Mutating a nanobody against a fungal HPt domain

The target was a fungal HPt domain-containing protein.

Target sequence: MTTFDQLLDMDDEDDHGFSFSIVSNYFEQAEATFKEMDTALNKGDLSELSRLGHFLKGSSAAIGLSKVKKTCERIQNIGNRQDGEERLTEAEALKRIESLLEQVKEEYAEAEAHLKSIYEEAR

Starting nanobody, numbered sequentially along the chain: QVQLQESGGGLVQPGGSLRLSCAASGDFLFLIGVGWYRQAPGHQRELVAVKDYSGNTYYTESVKGRFTISRDNARKMVYLQMNSLKPEDTAVYYCNAGVLRLIDGTLRIEEYWGQGTQVTVSS

Predicted structure:
């Protein structure tokens, strides 16, 4: 049973209001978080990027968005100047996070469209 | 583990104001609903205010128009603004929250309570 299926199971029969309100709040938080990541990237603030990556990783896991979760986890680790076993300079870390931030925004957009279509079909 | 910690209680004269704060910390992803309860000596604990994830609020009749519940999801904070305080508002105030957690691949909704903060309204 997928994590998203578990969320749907918390709804009352024939009413997806609870799961939809959780998913809708996730969309708002994720979009706000991407803006905060843009700001942190412009400032070169790796510590903040790591914190934001950790936050969005957790909320994405709860919704069942595994691609977004995995990319956020890389952002979190690279914000600590670590990519796998590789230790990074600040410049290397910022450059990789810039690329990953574009990637995660694309992964998020795909997931958002998919989740919205699920709730539209359930109407 | 999730912890809720209240602050902002104290001694105040009738007609005064206090703002209670509740900081949520620990391993959780979303606050589902948040609330404030109170218990005066010799009385059962009673609901004061609730705010759900969608922003809907409920207040017990004796505090309507005087108390305002609010939340800051980014800071994981819950607040109770208490105005026009009366001696009848004297109680220990408890923060309550339902949280969504992902534990070993399973979503769970868990309820947590703070330790309480004393509010005393007397001349």
């Amino acid at each position: 049973m997928t994590t998203f299926d578990q969320l749907l199971d918390m709804d009352d029969e024939d009413d997806h209001g609870f799961s939809f309100s959780i998913v809708s709040n996730y969309f708002e938080q994720a979009e706000a978080t991407f803006k905060e990541m843009d700001t942190a990237l412009n400032k070169g603030d790796l510590s903040e990027l790591s914190r934001l990556g950790h936050f969005l990783k957790g909320s994405s896991a709860a919704i069942g968005l595994s691609k977004v979760k995995k990319t956020c986890e890389r952002i979190q680790n690279i914000g600590n100047r670590q990519d796998g076993e590789e230790r990074l300079t600040e410049a290397e870390a910022l450059k990789r996070i810039e690329s990953l931030l574009e990637q995660v925004k694309e992964e998020y957009a795909e997931a958002e469209a998919h989740l919205k279509s699920i709730y539209e079909e359930a109407r | 583990q999730v912890q809720l910690q209240e602050s902002g209680g104290g001694l105040v004269q009738p007609g005064g104001s206090l703002r209670l704060s509740c900081a949520a910390s620990g391993d959780f992803l979303f606050l589902i609903g948040v609330g404030w309860y109170r218990q005066a000596p010799g009385h059962q604990r009673e609901l004061v205010a609730v705010k759900d994830y969608s922003g809907n609020t409920y207040y017990t009749e004796s505090v309507k128009g005087r108390f305002t519940i609010s939340r800051d999801n980014a800071r994981k904070m819950v607040y109770l603004q208490m105005n026009s305080l009366k001696p009848e508002d004297t109680a220990v105030y408890y923060c309550n929250a339902g949280v969504l957690r992902l534990i070993d691949g399973t979503l769970r909704i868990e309820e947590y309570w703070g330790q309480g903060t004393q509010v005393t309204v007397s001349s």

Every gain, loss and neutral result below, like every structure, was computed rather than measured.

The first step was I to K at position 109, in the binder's CDR3, where isoleucine only grazed target M10 and F18. The variant ranked far better and became the template. Lysine rested against both residues, probably because its longer, flexible chain could reach them while leaving the charged tip in water.

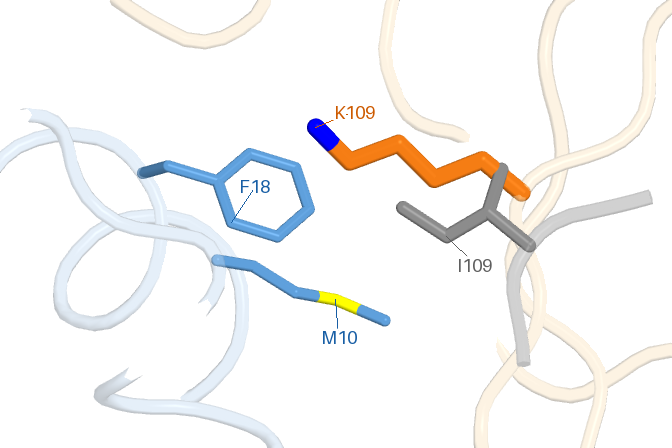
I to K at position 109, with the old side chain gray, the new one orange, and target M10 and F18 blue. Throughout, dashed lines are the polar contacts of just the one model drawn; the text follows the consensus of the predictions, so the two can differ.

Step 2 was F to H at position 30, in CDR1, whose ring lay against target I22, N25, Y26, Q29 and S59. This was inferior by the score. Histidine retained only I22 and Y26, while binder L29 lost its backbone hydrogen bond to target Q29 and binder N73 gained one. The smaller, more polar ring seemed to fill the site less well.

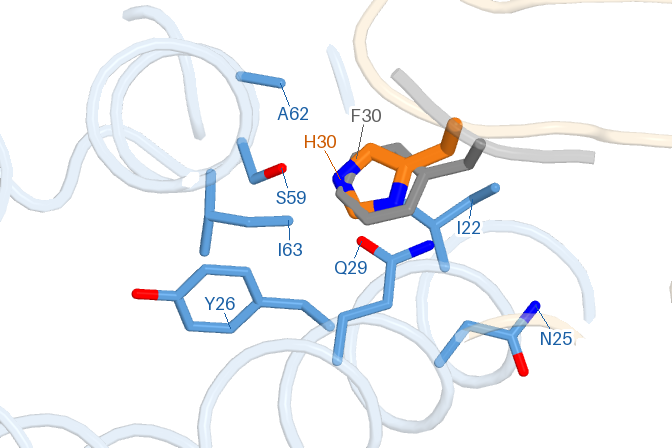
F to H at position 30, with target I22, N25, Y26, Q29 and S59.

Step 3 combined F to Y at position 30, Y to A at 53, L to D at 100 and L to P at 107. Besides the F30 site, this involved binder Y53 on target G17, F18 and S21, L100 on target M10 and I22, and L107 on target T3, Q6, L7, M10 and A62. The combination ranked far worse. No reliable binding arrangement emerged. Putting a charged aspartate against nonpolar residues was one plausible cause among several.

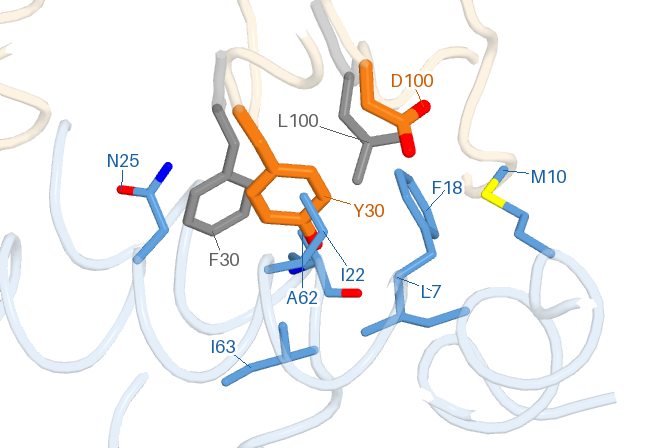
F to Y at position 30 and L to D at 100, overlaid on the template's pose near target M10, F18 and I22.

Step 4 changed L to F at position 100, the CDR3 residue touching target M10 and I22. By the score it was far inferior. The complex could not be modelled with confidence, so I can only suggest that a rigid aromatic ring was too bulky there.

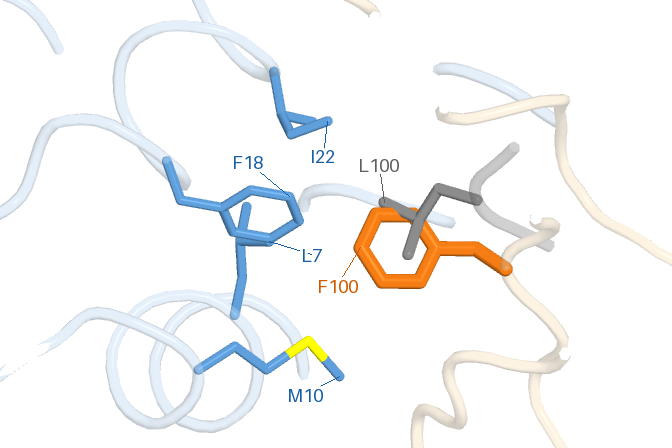
L to F at position 100, with target L7, M10, F18 and I22.

In step 5 the mutation was L to I at position 107. This CDR3 leucine contacted target T3, Q6, L7, M10 and A62, and its backbone hydrogen-bonded to Q6. The isomer ranked worse. It kept the hydrogen bond but stopped packing against Q6 and A62, suggesting that branching next to the backbone suited the site less well, despite similar hydrophobicity.

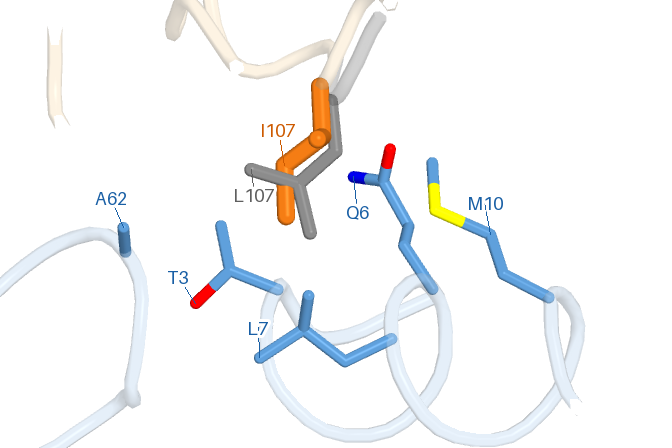
L to I at position 107, with target T3, Q6, L7, M10 and A62.

Step 6 revisited the leucine on target M10 and I22, with L to M at position 100. It ranked about the same, so the template kept leucine. Methionine held both contacts and added target F18, although binder L107 lost target T3. A flexible nonpolar chain apparently fitted where phenylalanine had not.

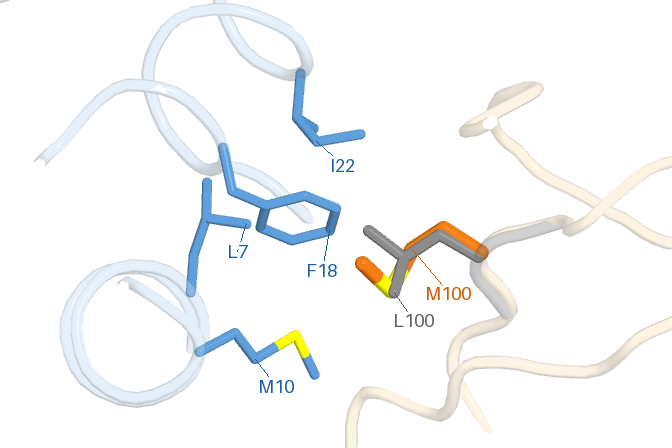
L to M at position 100, beside target M10, F18 and I22.

Step 7 was L to P at position 107, replacing the leucine that spanned the target's N-terminal helix and A62. The result was far inferior by the score. Proline touched only target Q6 and M10, and the backbone hydrogen bonds from binder positions 105 and 107 to Q6 disappeared. Proline lacks an amide hydrogen and restricts the backbone, which probably compounded the lost packing.

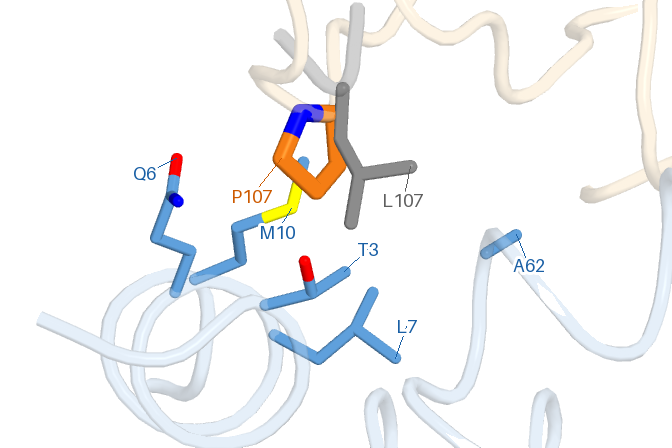
L to P at position 107, among target T3, Q6, L7, M10 and A62.

Step 8 introduced F to W at position 28, a CDR1 residue with no consistent target contact. This ranked better and was carried forward. Tryptophan reached target G58 and binder L102 gained target A62, though binder L29 lost its hydrogen bond to target Q29. Glycine leaves a helix surface exposed, and the larger ring plausibly covered that patch.

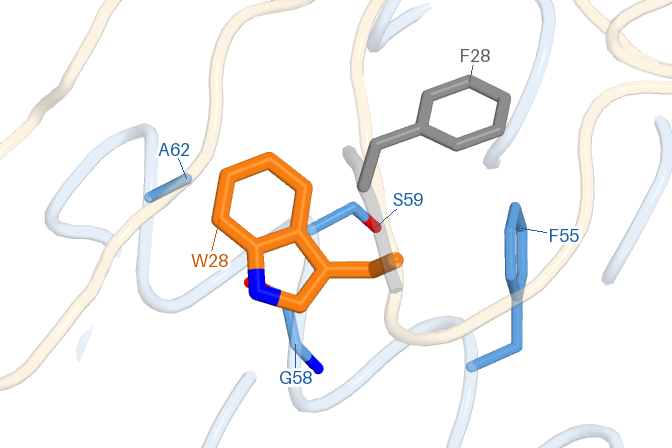
F to W at position 28, with target F55, G58, S59 and A62.

Step 9 brought together I to L at position 32, Y to Q at 53, L to Q at 100 and L to S at 102. On the target, the isoleucine had touched F18, the tyrosine G17, F18 and S21, and the leucines M10, I22, A61 and A62. The variant ranked far worse. Its placement was uncertain. Losing so much nonpolar surface may have been responsible, but no single mutation could be blamed.

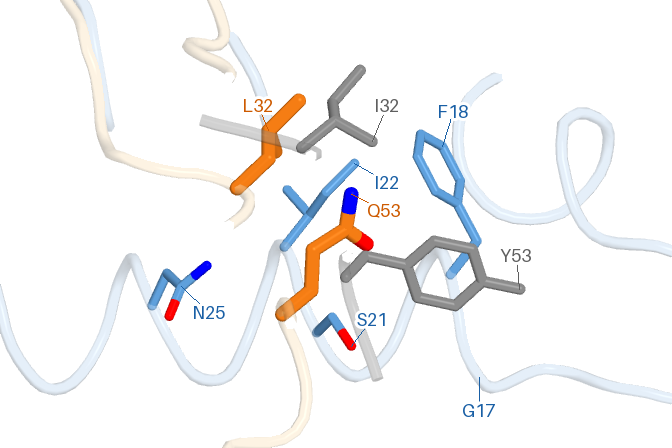
Y to Q at position 53 and I to L at 32, near target G17, F18 and S21.

Step 10 tested L to V at position 107, where the current template's leucine met target T3, Q6, L7 and A62. Valine proved far inferior by the score. The backbone hydrogen bond survived, but packing was limited to target Q6 and M10. The shorter side chain probably could not span the site, and the bond alone did not appear to compensate.

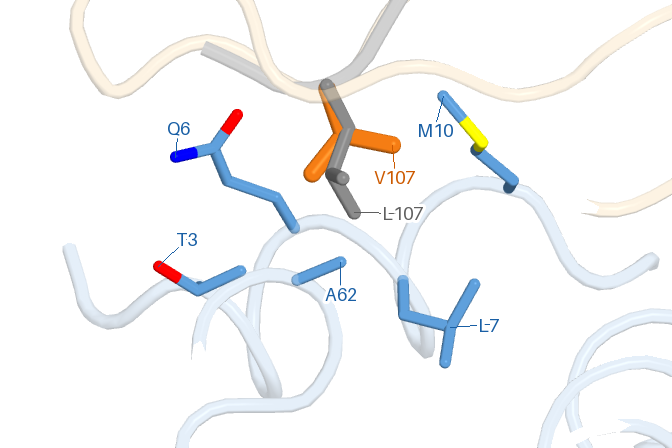
L to V at position 107, with target T3, Q6, L7, M10 and A62.

Step 11 comprised W to L at position 28, F to L at 30, L to N at 102 and L to Y at 107. The old residues had covered, respectively, target G58, the site around Y26, A61 and A62, and the site around L7. This set ranked far worse. There was no dependable model of the complex, leaving the removal of the CDR1 rings and the altered CDR3 packing as competing explanations.

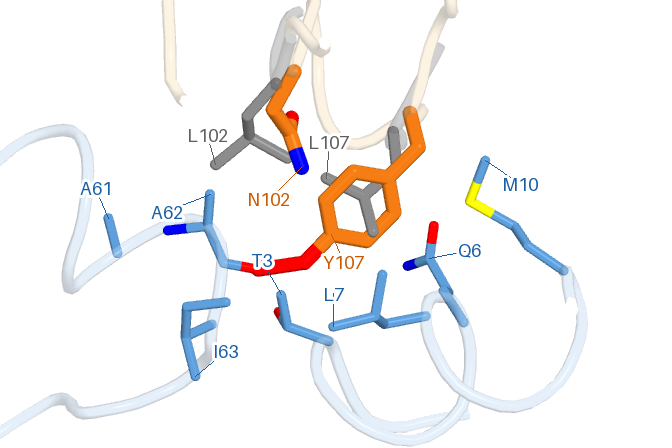
L to Y at position 107 and L to N at 102, near target Q6, L7, A61 and A62.

Step 12 was L to Q at position 31, a CDR1 leucine that only brushed target I22 and N25. By the score, glutamine was far inferior. It made no persistent contact, and binder L100 and L102 lost target I22 and A62, respectively. Its own contacts did not explain so large a drop, so perhaps leucine had helped hold the binding loops in shape.

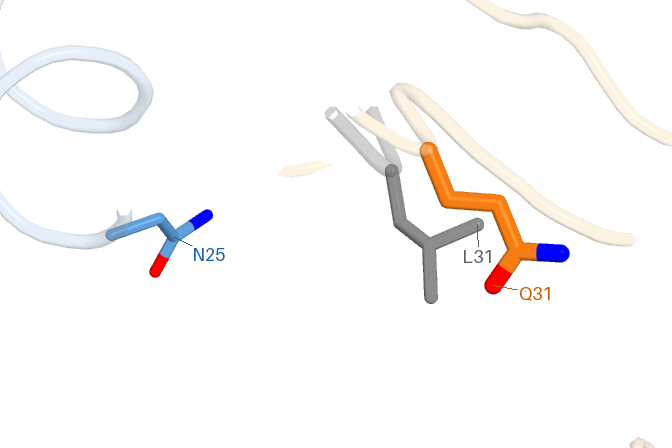
L to Q at position 31, beside target N25.

Step 13 joined W to F at position 28, L to M at 31, R to I at 101 and K to I at 109. The tryptophan had touched target G58 and the lysine target M10 and F18, while the other two had little or no contact. The design ranked far worse. It could not be placed reliably on the target. Undoing both earlier gains likely contributed, though the other mutations may have too.

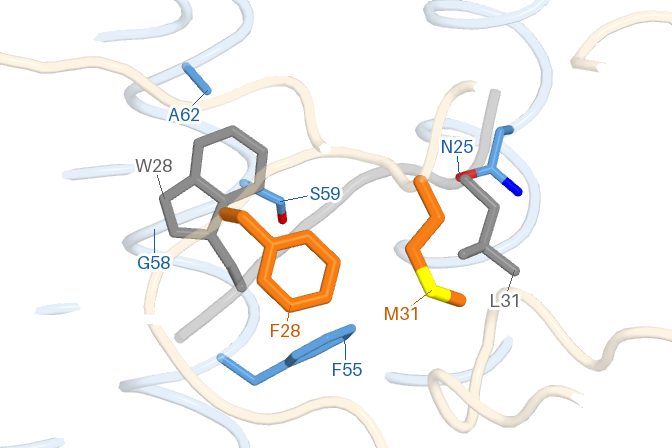
W to F at position 28 and L to M at 31, with target N25, F55 and G58.

Step 14 made L to A at position 29, V to I at 99, G to N at 105 and E to D at 110. Binder L29 had lightly touched target Q29, G105 had a backbone hydrogen bond to target Q6, and the others had no stable contact. The variant was superior by the score, and all four mutations entered the template. Binder A29 packed against target S59 and hydrogen-bonded to Q29 through its backbone, N105 kept the Q6 bond, and I99 and D110 stayed off the interface. Binder D27 also gained a hydrogen bond to target H54, and binder N73 reached target E28. Alanine may have let CDR1 settle closer, but its effect was not isolated.

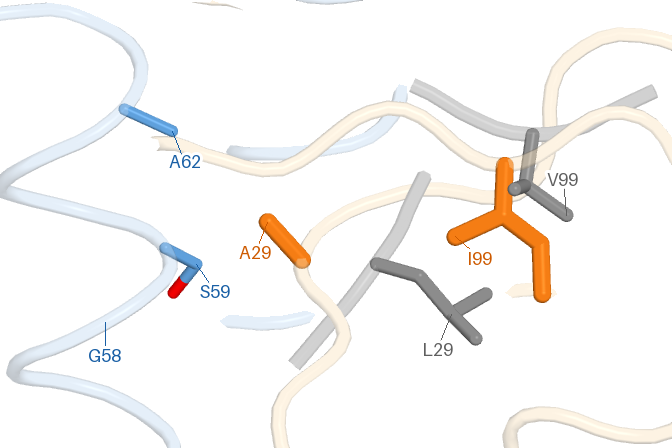
L to A at position 29 and V to I at 99, with target G58, S59 and A62.

Step 15 combined L to S at position 31, Y to D at 53, L to F at 102 and L to T at 107. In that order, the old residues had skimmed target N25, covered G17 and F18, rested on A61 and A62, and filled the site around L7. This ranked far worse. No trustworthy arrangement was found, but the result agreed with the earlier sensitivity of binder positions 31 and 107.

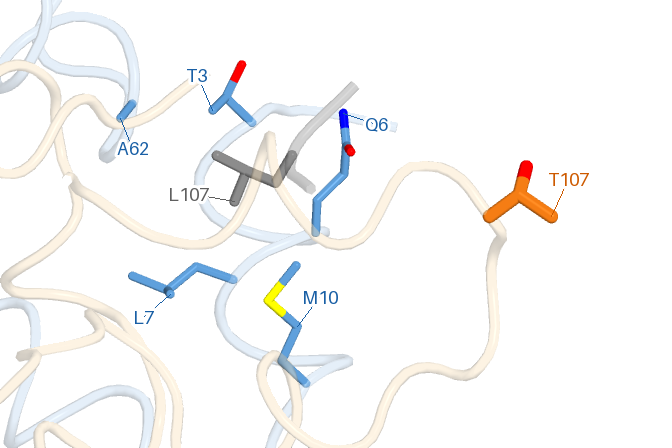
L to T at position 107, overlaid on the template's pose with target T3, Q6, L7, M10 and A62.

Step 16 was L to N at position 107, where leucine contacted target T3, Q6, L7, M10 and A62. Asparagine came out far inferior by the score. It hydrogen-bonded to the backbone of target A62, but packed only against M10 and lost the bond to Q6. A new polar contact was apparently a poor exchange for leucine's fit.

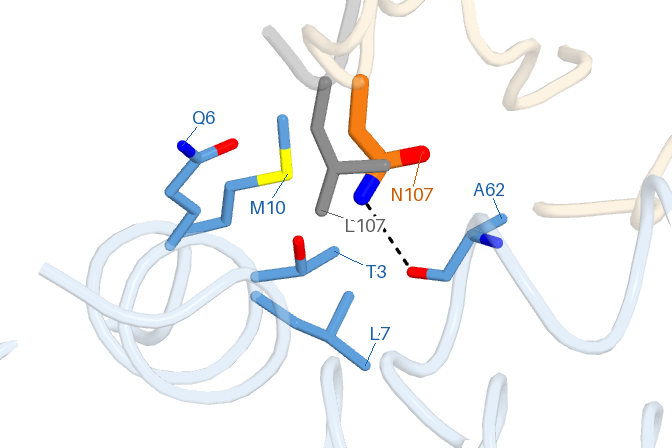
L to N at position 107, among target T3, Q6, L7, M10 and A62.

Step 17 consisted of F to Y at position 30, I to V at 32, L to V at 102 and L to I at 107. These residues had lain on the target's Y26 site, F18, A61 and A62, and the L7 site, respectively. Together the mutations ranked far worse. Tyrosine hydrogen-bonded to the backbone of target S59 but lost N25. Binder V32 kept target F18, V102 lost target A61, and I107 lost target A62. The isoleucine had already been unfavorable alone, and further small packing losses probably added up.

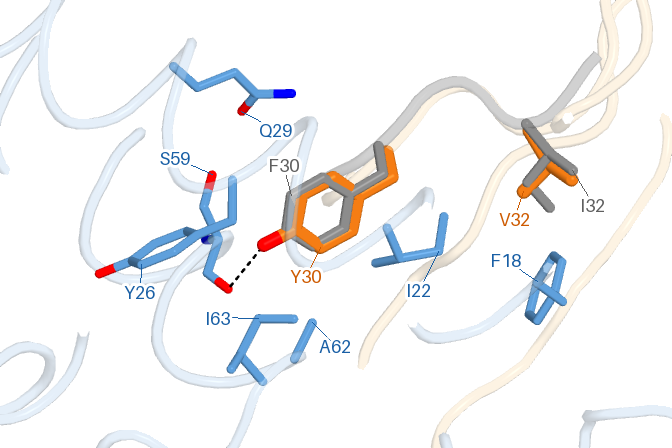
F to Y at position 30 and I to V at 32, with target F18, I22, Y26 and S59.

The best design overall was the template from step 14, which ranked far better than the starting nanobody. It carried W28, A29, I99, N105, K109 and D110.

Final sequence: QVQLQESGGGLVQPGGSLRLSCAASGDWAFLIGVGWYRQAPGHQRELVAVKDYSGNTYYTESVKGRFTISRDNARKMVYLQMNSLKPEDTAVYYCNAGILRLIDNTLRKDEYWGQGTQVTVSS

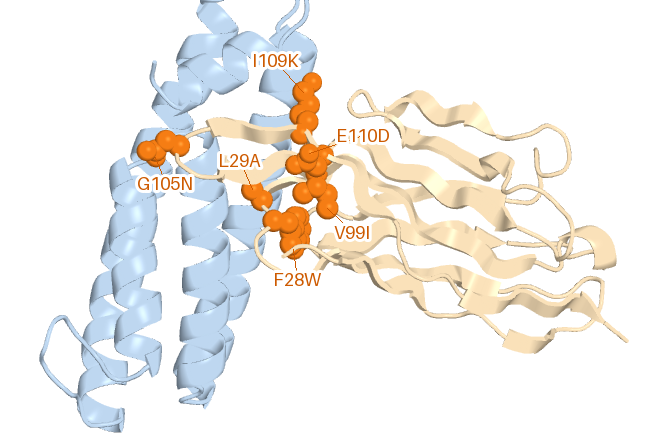
The final complex, with the target pale blue, the binder pale orange and the side chains that differ from the start as orange spheres.

For this target, the predictions favored closely fitted nonpolar side chains laid across its helices. In CDR3, that meant leucine at 107 against target T3, Q6, L7, M10 and A62, with backbone hydrogen bonds from binder 105 and 107 to Q6. Position 100 suited leucine or methionine against target M10 and I22, and lysine was preferred to isoleucine at 109 beside target M10. In CDR1, the predictions favored phenylalanine at 30 between target Y26 and S59, leucine at 31, and tryptophan at 28, which lay on target F55 in the final model.

Support was weaker for binder A29, I32, Y53 and L102, which were mutated only in groups. The modelled polar links from binder D27, N73 and K76 to target H54, N25 and E36, respectively, went untested. The predictions argued against shorter, beta-branched, polar or proline replacements at binder position 107, an aromatic ring at 100, histidine at 30, glutamine at 31, and swapping several hydrophobic contact residues at once, even for similar ones.